The target is a DUF86 domain-containing protein from the Patescibacteria group.

Target sequence: MDNFEKISLRLAKLEEYRKALNRFKAVEAVDLQKDRDKAAIVERNLQLAIECCVDIAELLIISGRLKKADDGKDAIIIVGEAGIIDKEFAREFSKTVGFRNLLIHEYLDIDYQKVAENLKSNLEDFEVFAQSVARYLTG

Starting minibinder sequence: MLSEKEIKEIGKKLVKEGFDVYLVVRLQLAYRRLERAYKSGDKKEYKKALEDLIKVIIELIESYLKQ

A model of the two together, with the target as the first chain:
């Protein structure tokens, strides 16, 4: 499987996770706090979407022979510095990758107000990332 | 069957014409799946790959017409 196919399959998975999250874009924090199953779906799909973006960034680094990333946030920054995605977007989007680490390590203290408030913008960020990568792959 | 070069050039043309670039990538991926299924002789996978390709084509057209 070549790098185009590896990245393209992950773009398809990212869309799958985005679709699962999209039906919750109007969710309020109280809904997540009161409904553990709904919270678990949102948390899991958000984590998976971010992981897809990091995986795609790492594959782009390898295929482009770019400098090695220190972590997932750095991978996003490097892809932005290479011009594959907009540099300013990459700086802001790398903060979303940091949020994924909180979801993994601090799940007992998740701020559902912040999750609910940011969900729509996170979905928009995933779309911008996916479109930028797709544009690079077709160029 | 189209060559990889031909499908890549079709993809570039579709993007230039204003088709959704993400769906163009999906189209190219769906075509590769169909080609593999054809060459392997796996009729079950071929039917699935063809269904996937048709769905992507329809989605691509619908997205374009909504612009």
């Amino acid at each position: 499987m070549d790098n185009f196919e590896k990245i393209s399959l992950r773009l398809a998975k990212l869309e799958e996770y985005r679709k699962a999250l999209n039906r919750f874009k109007a969710v309020e924090a109280v809904d997540l706090q009161k409904d553990r199953d709904k919270a678990a779906i949102v948390e899991r799909n958000l984590q998976l979407a971010i992981e897809c973006c990091v995986d795609i960034a790492e594959l782009l680094i390898i295929s482009g022979r770019l400098k090695k990333a220190d972590d997932g946030k750095d991978a996003i920054i490097i892809v932005g510095e290479a011009g594959i995605i907009d540099k300013e977007f990459a700086r802001e989007f790398s903060k979303t990758v940091g949020f994924r680490n909180l979801l993994i390590h601090e799940y007992l203290d998740i701020d559902y107000q912040k999750v609910a408030e940011n969900l729509k913008s996170n979905l928009e960020d995933f779309e911008v990332f996916a479109q930028s990568v797709a544009r690079y792959l077709t160029g | 069957m189209l060559s990889e070069k031909e499908i890549k050039e079709i993809g570039k043309k579709l993007v230039k014409e204003g088709f959704d670039v993400y769906l163009v990538v999906r189209l190219q991926l769906a075509y590769r799946r169909l080609e593999r299924a054809y060459k392997s002789g796996d009729k079950k996978e071929y039917k699935k790959a063809l269904e996937d390709l048709i769905k992507v084509i329809i989605e691509l057209i619908e997205s374009y017409l909504k612009q």

All structures and binding effects described here are computed predictions, not measurements.

## Round 1

The way I see it, p.Lys12Gln + p.Arg32Glu is a large loss for predicted binding. In the parent, the best design so far, Arg32 on helix 2 forms a salt bridge with the target's Asp2 and rests against its Phe4. The binder's Lys12, on helix 1, only grazes the target's C-terminus. The variant has no reliable placement. Putting one acid beside another is the likelier cause, though neither swap is tested alone.

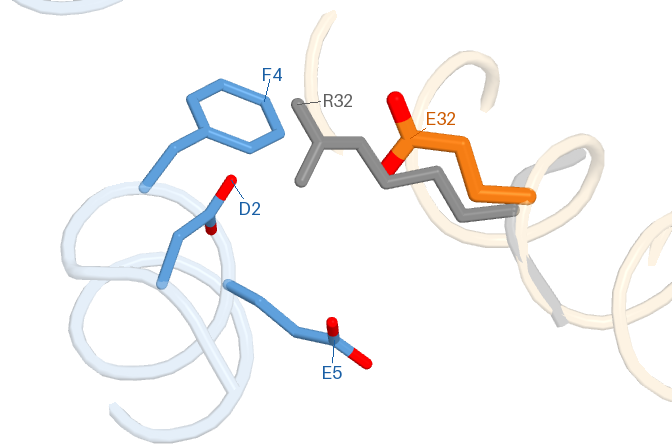
The p.Arg32Glu swap overlaid on the parent's pose near target Asp2, Phe4 and Glu5, with the old side chain gray, the new one orange and target residues blue. These views use one predicted model apiece and draw its polar contacts as dashes; the text follows the consensus of the predictions, so the two can differ.

## Round 2

My guess from the modelling is that p.Lys8His + p.Lys13Glu leaves binding essentially unchanged. Neither helix 1 lysine holds a steady contact. His8 now reaches the target's Thr138, to no apparent benefit, while Glu13 stays clear. The parent is kept.

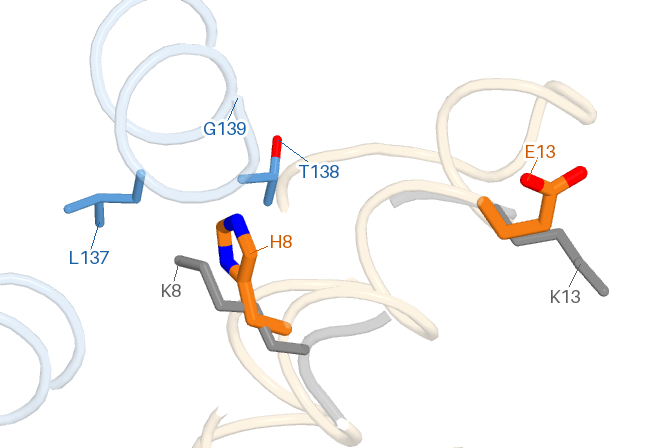
The p.Lys8His + p.Lys13Glu swaps with target Leu137, Thr138 and Gly139.

## Round 3

The combination p.Lys8Ile + p.Asp20Glu + p.Arg32Asp probably impairs binding severely, as modelled. The binder's Lys8 has no contact to lose, but its loop residue Asp20 hydrogen-bonds to the target's Gln131, and position 32 again turns acidic beside the target's Asp2. No dependable pose emerges. Charge repulsion is the suspect shared with round 1, but the other swaps may contribute.

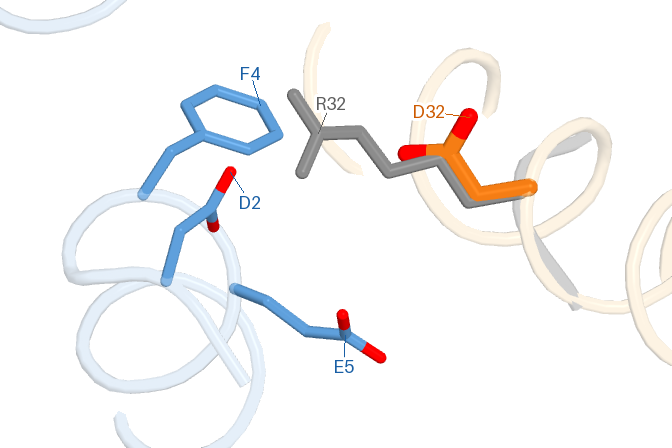
The p.Arg32Asp swap overlaid on the parent's pose near target Asp2, Phe4 and Glu5.

## Round 4

The p.Gln28Val + p.Arg36Met + p.Glu59Pro variant should, by prediction, bind far less tightly than the parent. Its placement is uncertain, and each swap offers an explanation. Valine is shorter than Gln28, which lies against the target's Phe4. Methionine cannot make Arg36's salt bridge to the target's Glu5. The binder's Glu59 has no steady contact, but a proline there could disrupt helix 3.

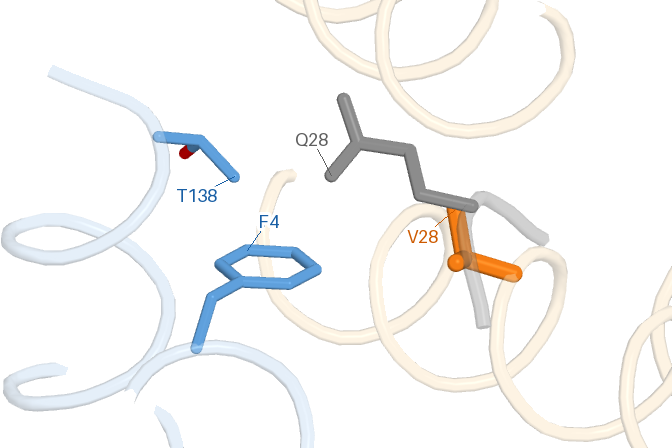
The p.Gln28Val swap with target Phe4 and Thr138.

## Round 5

The p.Lys12Phe + p.Leu29Ser variant's affinity is estimated to be lower than the parent's. The binder's Leu29, on helix 2, nestles against the target's Glu5, Ser8 and Leu9, and a small polar serine would cover less of that surface. Phe12 meanwhile adds bulk near the target's C-terminus. With no trustworthy pose, either could be responsible.

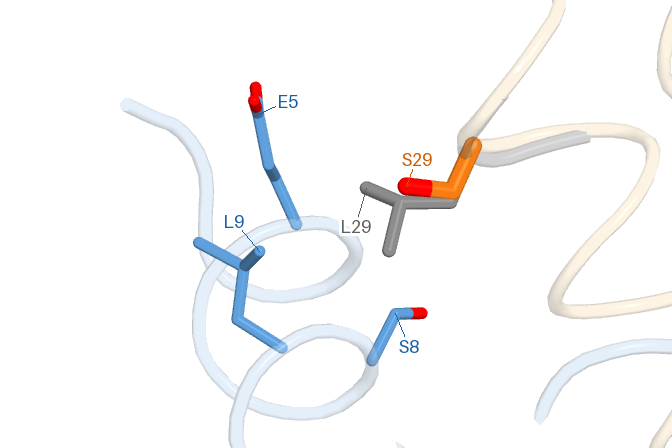
The p.Leu29Ser swap overlaid on the parent's pose near target Glu5, Ser8 and Leu9.

## Round 6

As I read the prediction, p.Glu62Asp is a non-event for binding. This helix 3 position keeps its charge and makes no lasting contact with either acid, so the parent stays.

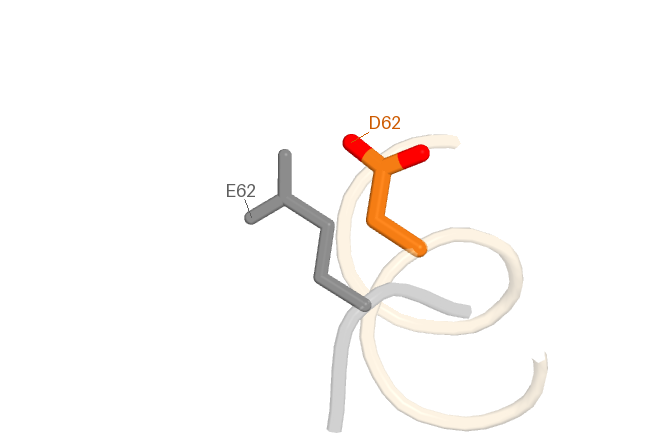
The p.Glu62Asp swap, with no target residue close enough to draw.

## Round 7

My expectation is that p.Lys8His + p.Val21Pro + p.Leu27Phe greatly strengthens binding, and this variant becomes the parent. At the start of helix 2, Val21 touches the target's Gln131, Ala134, Arg135 and Thr138. Pro21 keeps only Ala134 and Arg135, while the binder's Val24 picks up Thr138. His8 brushes the target's Leu137 and Gly139, and position 27 stays out of contact.

Proline often suits a helix's first turn, where its missing backbone NH costs little, so it may steady this end. That is only an inference, since no swap is isolated and the contacts alone do not explain so large a gain.

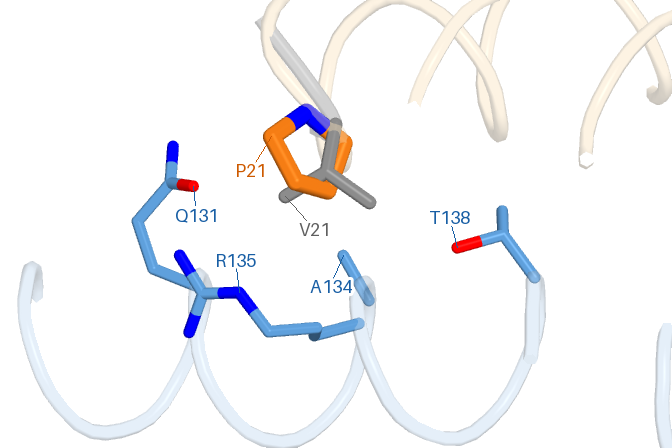
The p.Val21Pro swap with target Gln131, Ala134, Arg135 and Thr138.

## Round 8

The swap p.Asp20Asn probably makes no difference to computed binding. Asparagine, similar in shape but neutral, preserves the hydrogen bond to the target's Gln131, suggesting that the charge is dispensable. The parent retains Asp20.

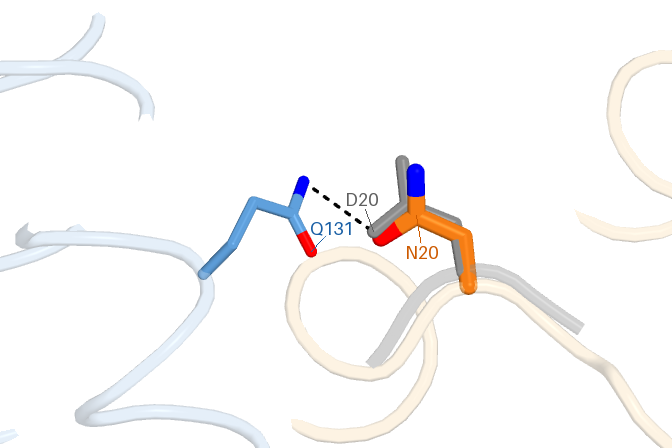
The p.Asp20Asn swap with target Gln131.

## Round 9

The p.Lys12Asp + p.Arg36His variant is expected to bind much less tightly than the parent. Histidine, shorter and mostly uncharged, is a poor substitute in Arg36's salt bridge with the target's Glu5. Asp12 also brings negative charge near the target's Thr138 and terminal Gly139. The model finds no convincing pose, and both explanations stay open.

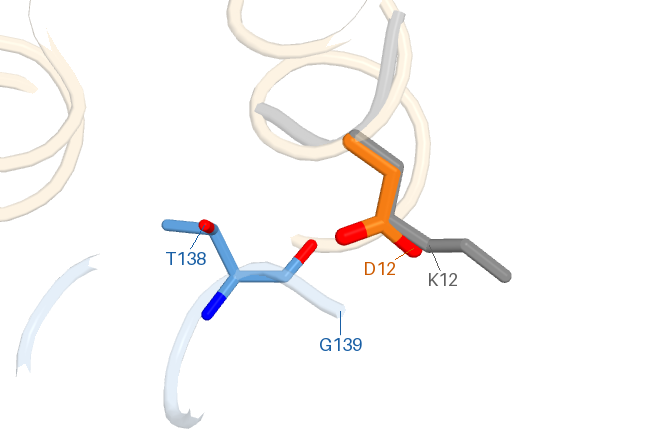
The p.Lys12Asp swap overlaid on the parent's pose near target Thr138 and Gly139.

## Round 10

For p.Lys12Tyr + p.Leu29Ile, estimated affinity falls far below the parent's. Isoleucine is as hydrophobic as leucine but branches nearer the backbone, which may fit badly against the target's Glu5, Ser8 and Leu9. Again the placement is unreliable. Every variant replacing the binder's Lys12 has lost ground, always alongside another swap, so its slight contact could matter more than it appears.

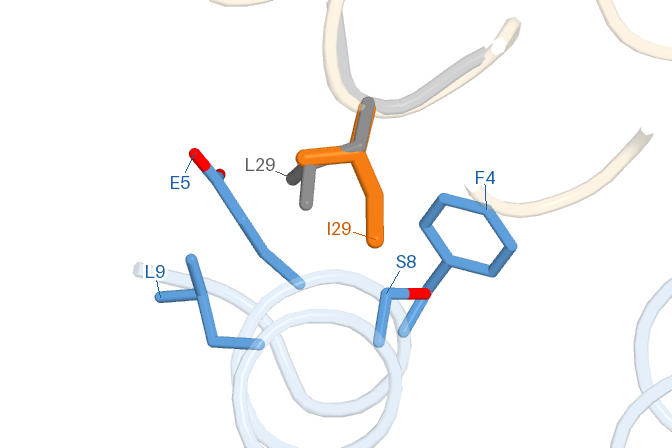
The p.Leu29Ile swap overlaid on the parent's pose near target Phe4, Glu5, Ser8 and Leu9.

## Round 11

The way I see it, p.Gln28Met is a gain for predicted binding, and it joins the parent. Both side chains lie against the target's Phe4. Methionine offers similar reach but trades a polar amide for a nonpolar thioether, which plausibly suits the aromatic ring better.

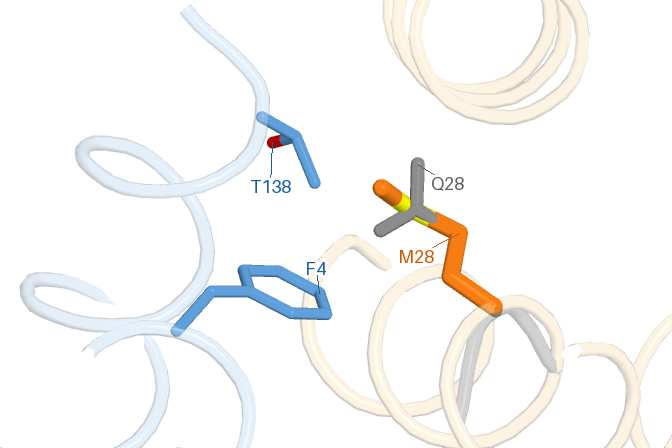
The p.Gln28Met swap with target Phe4 and Thr138.

## Round 12

My guess from the model is that p.Tyr22Val strengthens binding, so it is carried forward. Tyr22, early in helix 2, leans on the target's Leu11 and Glu15, whereas Val22 meets its Ala130 and Gln131. The smaller side chain changes partners, perhaps letting the binder sit more snugly on the target's C-terminal helix.

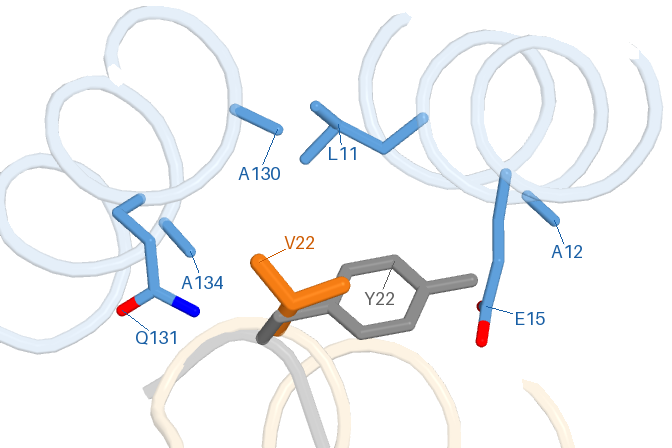
The p.Tyr22Val swap with target Leu11, Glu15, Ala130 and Gln131.

## Round 13

The swap p.Val25Ala probably impairs modelled binding badly. Val25, on helix 2, sits against the target's Ser8, Ala134 and Leu137, spanning two helices. Ala25 merely skims the target's Phe4, Ser8, Leu11 and Thr138. The binder's His8, Arg26 and Arg32 gain contacts with the target's Thr138, Ala12 and Glu5 respectively, but these apparently cannot compensate for an underfilled centre. Val25 stays.

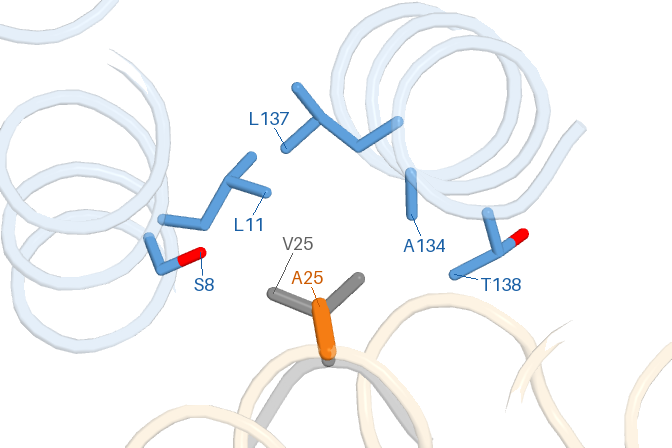
The p.Val25Ala swap with target Ser8, Leu11, Ala134, Leu137 and Thr138.

## Round 14

Made on the current parent, the p.Glu62Asp variant is expected to bind about as well. As in round 6, neither acid engages the target, and the swap is not kept.

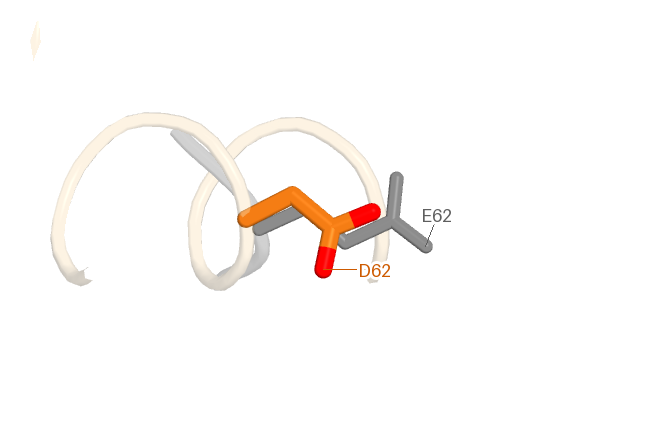
The p.Glu62Asp swap, with no target residue near enough to show.

## Round 15

The p.Asp20Glu + p.Leu29Phe variant's affinity is estimated to be lower than the parent's. Glu20 still hydrogen-bonds to the target's Gln131 and now packs against it, but its longer side chain brings negative charge near the target's Glu127. Phe29 retains leucine's partners, the target's Glu5, Ser8 and Leu9. The binder's Val22, Val25 and Arg32 add contacts without rescuing the variant. Repulsion, an oversized ring or both could explain the loss.

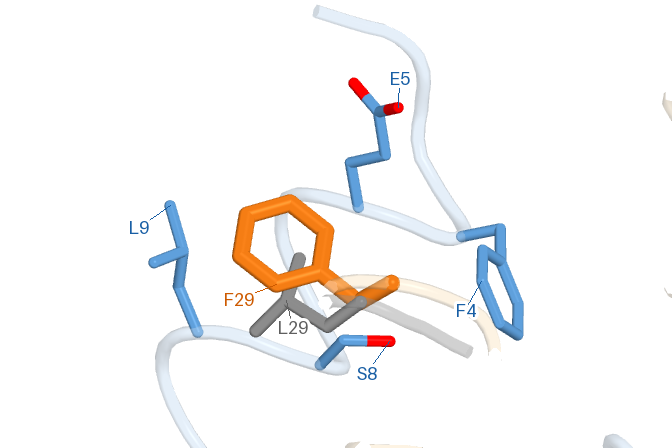
The p.Leu29Phe swap with target Phe4, Glu5, Ser8 and Leu9.

## Round 16

To my eye, p.Arg32Tyr is a loss for predicted binding. In this parent, Arg32 forms salt bridges with the target's Asp2 and Glu5 and lies against its Phe4. Tyr32 keeps none of these. The binder's Glu4 is no longer close to the target's like-charged Asp2, but that relief is evidently insufficient. This single swap supports what rounds 1 and 3 suggested: the position favors a long, positive side chain.

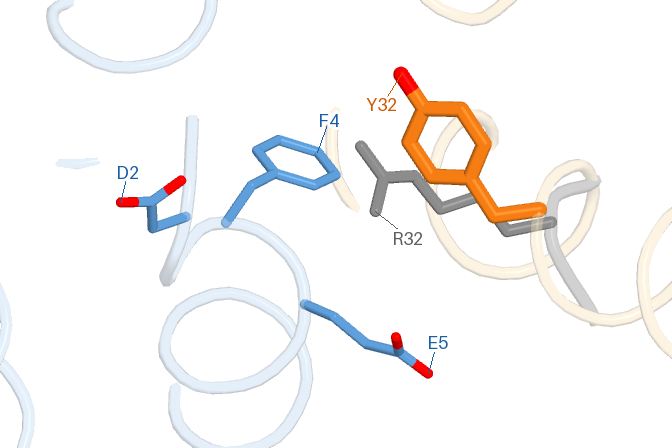
The p.Arg32Tyr swap with target Asp2, Phe4 and Glu5.

## Round 17

My expectation is that p.Glu4Asn + p.Arg26Leu strengthens binding, making this variant the new parent. Both swaps remove a like-charge pairing: Glu4 on helix 1 with the target's Asp2, and Arg26 on helix 2 with the target's Lys19. Asn4 makes no steady contact, while Leu26 settles against the target's Ala12. The binder's Glu59 also gains a salt bridge to that same Lys19. Reduced repulsion and added packing both fit, though neither swap can be credited alone.

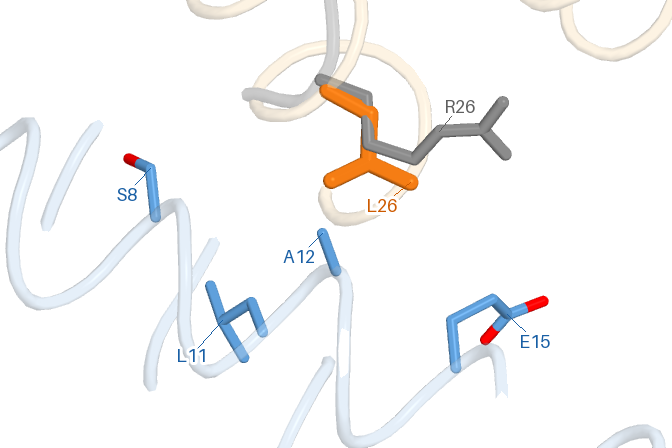
The p.Arg26Leu swap with target Ser8, Leu11, Ala12 and Glu15.

## The resulting design

The best design overall carries p.Glu4Asn + p.Lys8His + p.Val21Pro + p.Tyr22Val + p.Arg26Leu + p.Leu27Phe + p.Gln28Met. It is predicted to bind far better than the starting design, with a confidently modelled interface.

Final sequence: MLSNKEIHEIGKKLVKEGFDPVLVVLFMLAYRRLERAYKSGDKKEYKKALEDLIKVIIELIESYLKQ

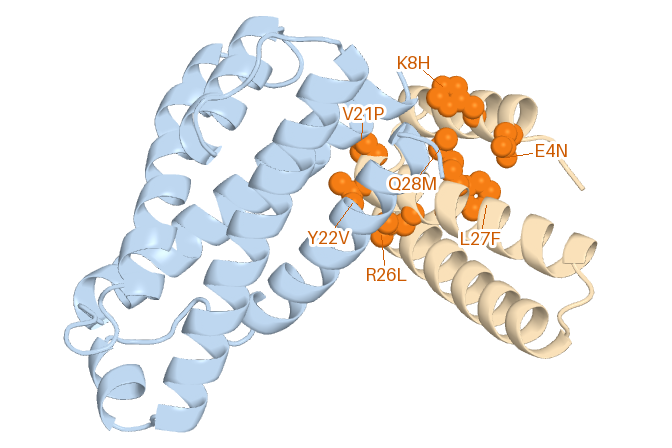
The final complex, with the target pale blue, the binder pale orange and side chains that differ from the start as orange spheres.

## What this target wants

The predictions favor a nonpolar face on binder helix 2, laid across the target's N-terminal and C-terminal helices. Val25 fills the centre against the target's Ser8, Ala134 and Leu137. Compact Val22 suits the target's Ala130 and Gln131, and flexible Met28 suits its Phe4. The binder's Pro21, Leu26 and Leu29 complete the face, although their support comes only from combined swaps.

Around that face, the predictions favor complementary charges: binder Arg32 and Arg36 opposite target Asp2 and Glu5, and binder Glu59 opposite target Lys19. At binder position 20, aspartate or asparagine supplies a short hydrogen-bonding partner for the target's Gln131. The binder's Lys12 and Val15 rest against the target's Thr138.

The clearest things to avoid are shrinking the binder's Val25 and losing its Arg32. Replacing its Lys12, Leu29 or Arg36 also looks risky, as does placing like charges near the target's Asp2, Lys19 or Glu127, though those changes never appear alone.